Where carboxylates lie beside greasy side chains, a binder faces a chemical trade-off: covering nonpolar groups releases water favorably, but covering a charge carries a desolvation cost. The glycine cleavage system H protein of Sedimenticola presents such a surface. All structures and binding effects below are computed predictions, not measurements.

Target sequence: MQLPDDRRYSPEHVWALVENNELVVGITDHAQSALGSVVSLDLPAKGQNICTSDICGTIESMKTASDLIAPLNARVVDINDSVEMDPEMINEDPYGEGWLLRLTEFDMEEYHKLLDAGSYQELIE

Starting 89-residue minibinder: SDNAEIVFRVGGRELARVRASASEDEIARAFRRFYELVRARGGSFEEWVENMQAAMREALKRYPDLSREQYKRIGRAHKRIFREGRAQQ

The binder's second helix lies against target V39, M62, M85 and D86, while its third reaches from target D81 to E60. Every swap is in the binder, and each design builds on, and is compared with, the best design so far.

Basically, E36R+E50K+R57K+L66V pushes predicted binding downward. Binder R57 forms salt bridges with target D86, E88 and E92; lysine keeps only D86, perhaps because it lacks arginine's broad guanidinium group. The shorter V66 also loses target M85, while positions 36 and 50 make no steady contact. The starting design stays.

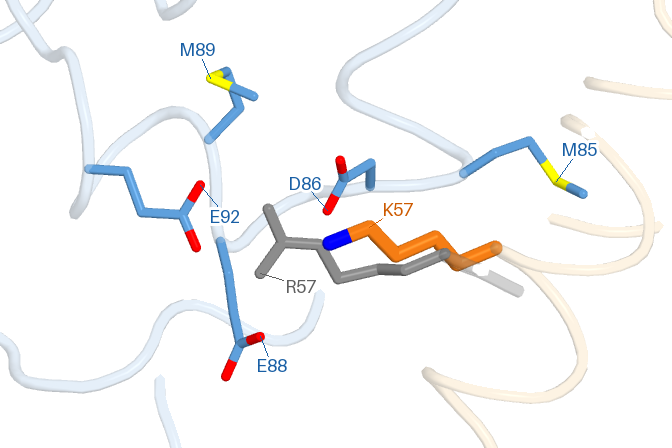
R57K near target D86, E88 and E92, with the old side chain gray, the new one orange and target residues blue. The close-ups each come from a single predicted structure, whose polar contacts are dashed; only those that persist from model to model count as bonds in the text.

The Q53M+R57Y+G75R variant shows greatly reduced binding in the model. Y57 rests against target D86 and P87 but forms no salt bridges, and M53 keeps target V39 while giving up a hydrogen bond to the V38 backbone. R75 gains one to the target E84 backbone, apparently too little to compensate.

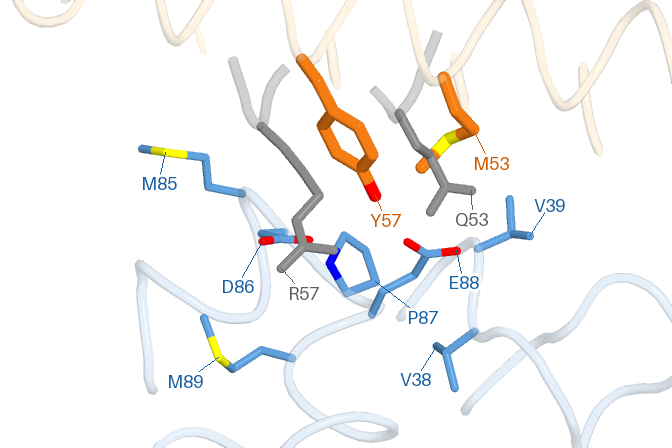
R57Y and Q53M near target V38, V39, D86, P87 and E88.

Per the model, K79Y probably impairs recognition of the target severely. The lysine lies along target S40, hydrogen-bonds to the L41 backbone and pairs with D42. Tyrosine touches L41, D42 and E60 but makes neither bond, suggesting that this spot needs a charged donor more than bulk.

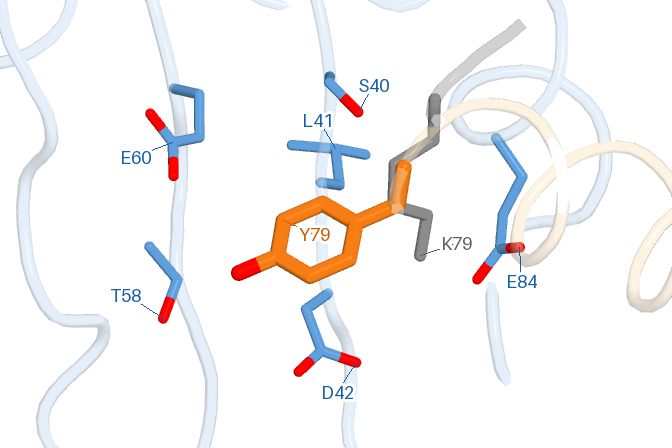
K79Y beside target S40, L41, D42 and E60.

With R83L, the predicted association seems to deteriorate. Arginine bridges target D42 and E60, whereas leucine only grazes E60. Neighboring binder K79 also loses its backbone hydrogen bond, so the two cations may work together.

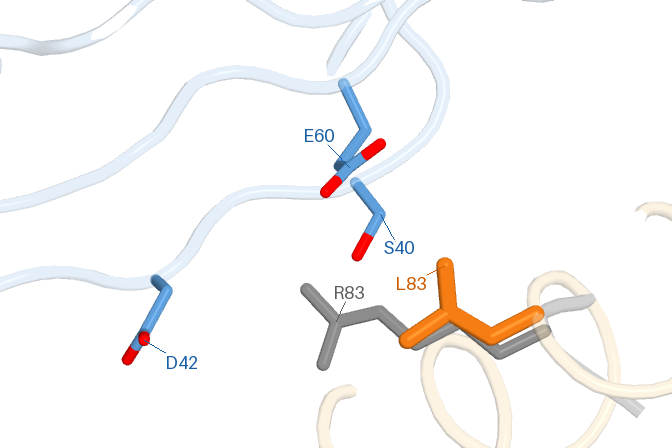
R83L beside target S40, D42 and E60.

Given F45I+A59L+L66F, the variant is expected to bind far less well than the starting design. Binder F45 covers target M62 and L66 meets M85, yet none of the new side chains holds a steady contact. Losing that methionine packing is a plausible cause.

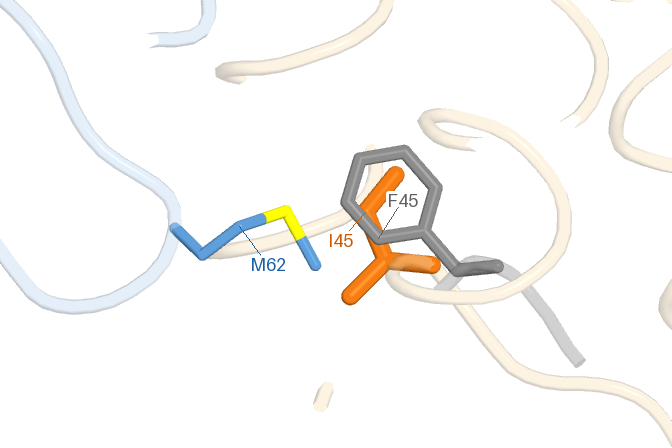
F45I next to target M62.

Y71R pushes predicted binding upward. Tyrosine leans on target D81 and S82; arginine hydrogen-bonds to S82 and lies against M85, and binder R68 gains a bond to the target I79 backbone. A long chain with a positive tip likely suits this border between methionine and acids. Y71R is carried forward.

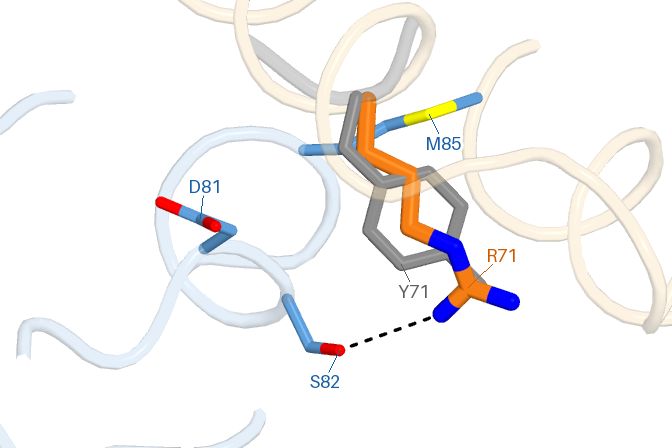
Y71R among target D81, S82 and M85.

The M56L+R57N+L60D variant shows sharply reduced computed binding. No reliable bound arrangement emerges, so only the old contacts can guide us. Binder M56 and L60 flank target M85, and R57 pairs with nearby acids. Removing that cation while placing aspartate near target D86 could well cause repulsion.

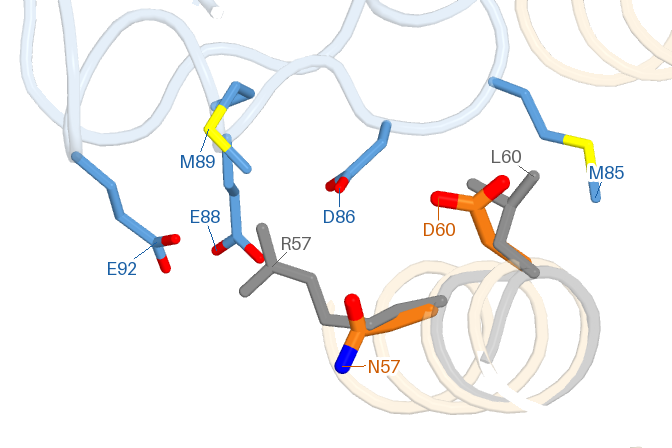
R57N and L60D laid onto the earlier design's pose, near target M85, D86, E88 and E92.

Per the model, E50R+Q53K+R86L probably impairs recognition greatly. Binder R86 pairs with target E60 and hydrogen-bonds to the backbones of S61 and M62, none of which leucine can do. K53 gains a salt bridge to target E88, but binder R57 loses its own, so this may be merely an exchange. R50 makes no lasting contact.

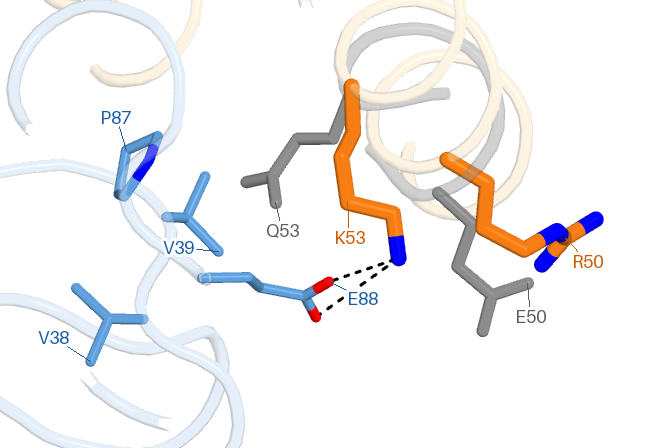
Q53K and E50R near target V38, V39, P87 and E88.

With A59L+L66R+K72R+K79A, the modelled association seems to deteriorate badly. Alanine cannot make the bonds of K79 to target L41 and D42, and R66 leaves target M85. R72 shifts from target D81 to I79, while position 59 still only brushes M85. The loss of K79 is a likely contributor, given the result for K79Y.

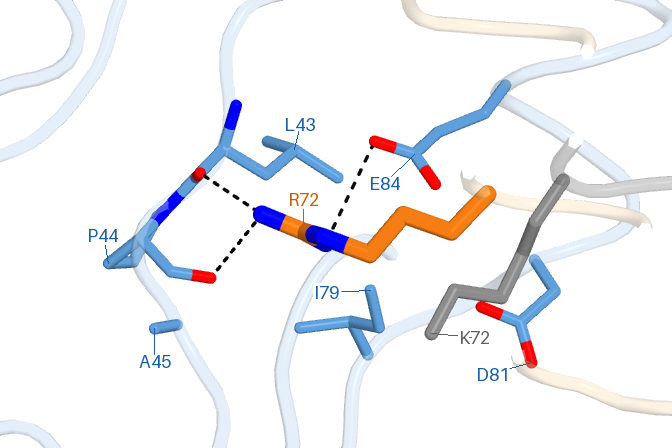
K72R near target I79, D81 and E84.

Given V49T+R68Y+R86Y, the variant is expected to fall far short of the best design so far. T49 preserves contact with target V39 and M62. Y68 removes a positive charge close to target K46, but also the salt bridges to D78 and D81, and Y86 loses its hold on target E60, S61 and M62. Rings appear to be poor substitutes for these cations.

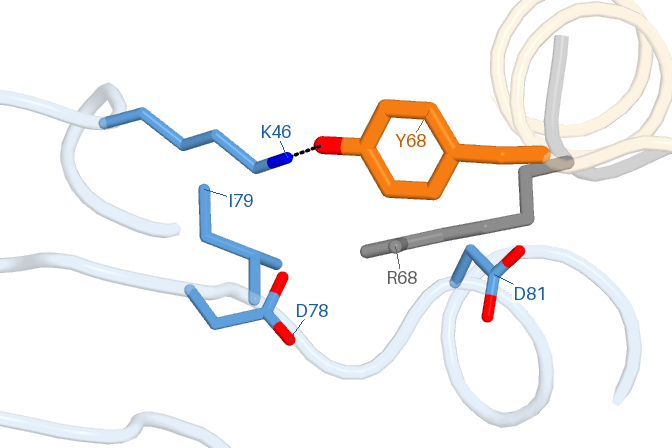
R68Y among target K46, D78, I79 and D81.

Basically, R29E+M52S+L60R+K72R moves predicted binding up. R60 retains the leucine's contacts with target M85 and D86, extends to S82 and M89, and adds a salt bridge to D86. R72 adds one to target D81. Positions 29 and 52 stay off the interface. The added charge pairing is a reasonable explanation, though no swap is isolated, and all four are kept.

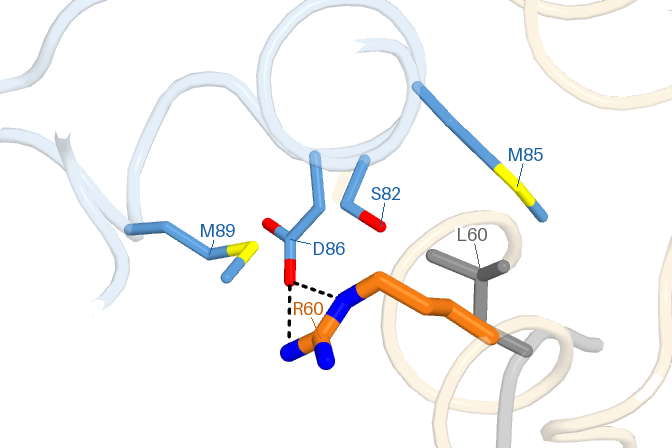
L60R against target S82, M85, D86 and M89.

The R57V+R60V+F82Y+R83H variant shows much weaker modelled binding. The valines still touch target D86 and M85, respectively, but cannot form salt bridges, and H83 loses the pairing with target D42 and E60. Y82 adds hydrogen bonds to target E60 and the S61 backbone; any benefit seems swamped by the missing arginines.

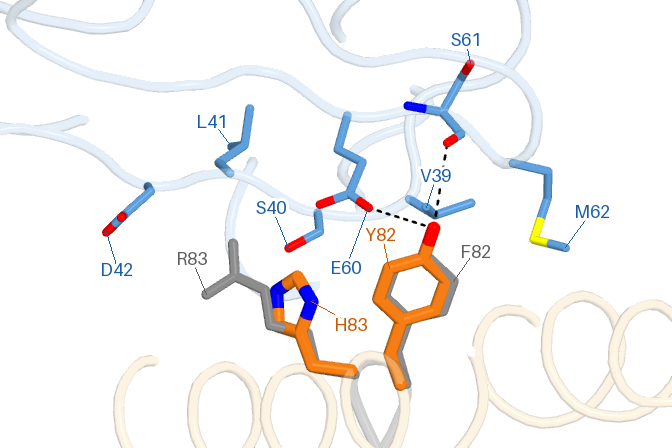
F82Y and R83H near target V39, S40, D42, E60, S61 and M62.

Per the model, F8L+Q53L+R68K probably enhances recognition. L53 surrenders the hydrogen bond to the target V38 backbone, but keeps V39 and E88 and adds P87, so nonpolar packing may suit this spot. Methionine here fared poorly earlier, though in a design lacking R57. K68 keeps the salt bridges to target D78 and D81 but not the I79 backbone bond, and L8 makes no steady contact. The swaps go forward together, with the credit unassigned.

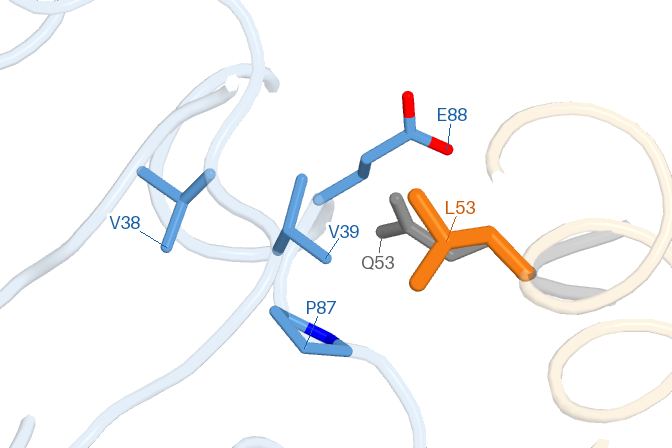
Q53L beside target V38, V39, P87 and E88.

With L66F, the computed association seems to weaken. Both side chains in this binder loop touch target M85, so the contacts do not explain the decline. Leucine stays.

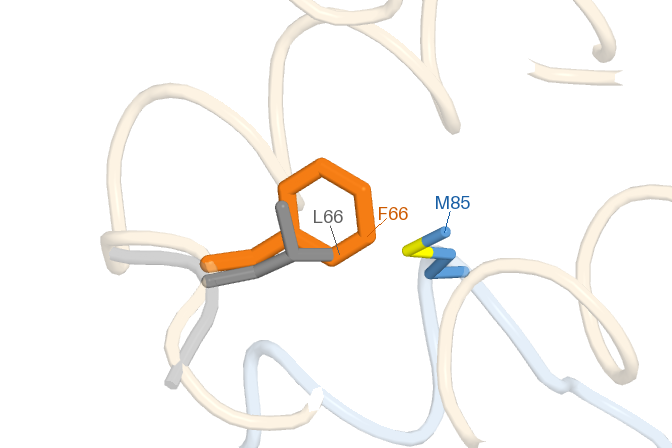
L66F next to target M85.

Given I74Y, the variant is expected to bind less well than the best design so far. Tyrosine meets target M85 just as isoleucine does, and no contact is gained or lost. The larger ring may fit less comfortably, but that is conjecture.

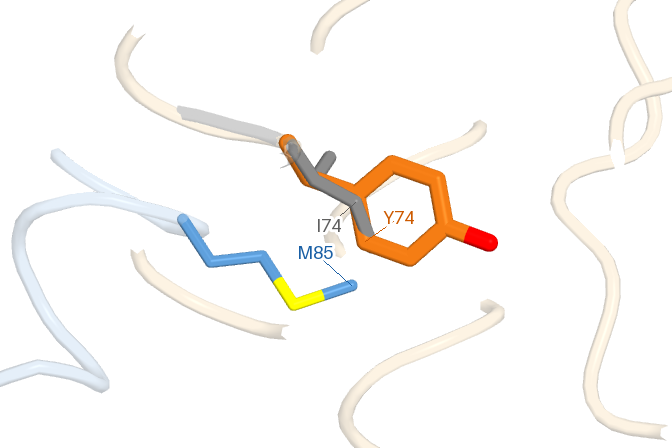
I74Y next to target M85.

R57E+F82M+R86L pushes predicted binding steeply downward. The model finds no dependable way to seat this variant. Glutamate would face target D86, E88 and E92 with like charge, and L86 could not pair with target E60. Methionine also replaces the ring that covers target V39 and E60, and these effects cannot be separated.

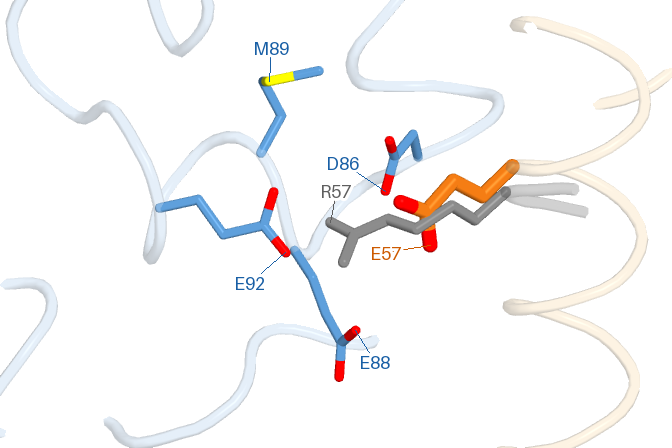
R57E near target D86, E88, M89 and E92.

The best design overall carries F8L+R29E+M52S+Q53L+L60R+R68K+Y71R+K72R. It is predicted to bind far better than the start, with a confidently modelled interface. Here binder R71 also pairs with target D81, while R72 rests against I79 and E84.

Final sequence: SDNAEIVLRVGGRELARVRASASEDEIAEAFRRFYELVRARGGSFEEWVENSLAAMREARKRYPDLSKEQRRRIGRAHKRIFREGRAQQ

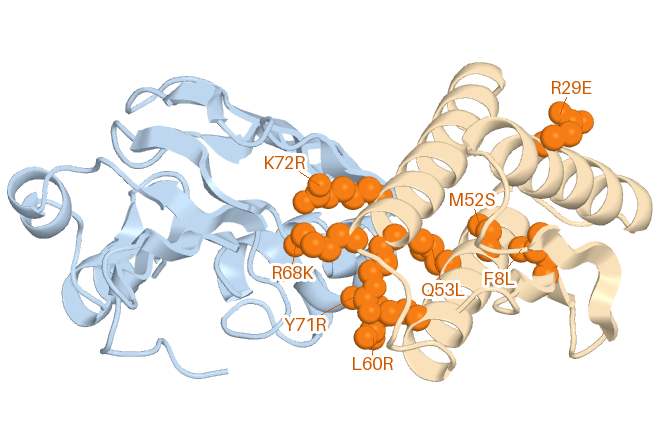
The final complex, with the target pale blue, the binder pale orange and side chains that differ from the start shown as orange spheres.

The predictions favor long, positive side chains around a nonpolar center. Binder R57 and R60 serve the target's acidic stretch from D86 to E92, while K68 and R71 serve the region of D78, D81 and S82. Binder K79, R83 and R86 engage target D42, E60 and the adjacent backbone. Single swaps support R71, K79 and R83 directly; evidence for the others comes from combinations.

Between these charges, binder F45, V49, L53 and F82 cover the target's V39 and M62 patch, and M56, L66 and I74 surround target M85. The predictions favor keeping 66 and 74 aliphatic rather than aromatic. Above all, they argue against placing acids at 57 or 60, and against trading the salt-bridging cations for short or uncharged side chains, even ones that still touch the target.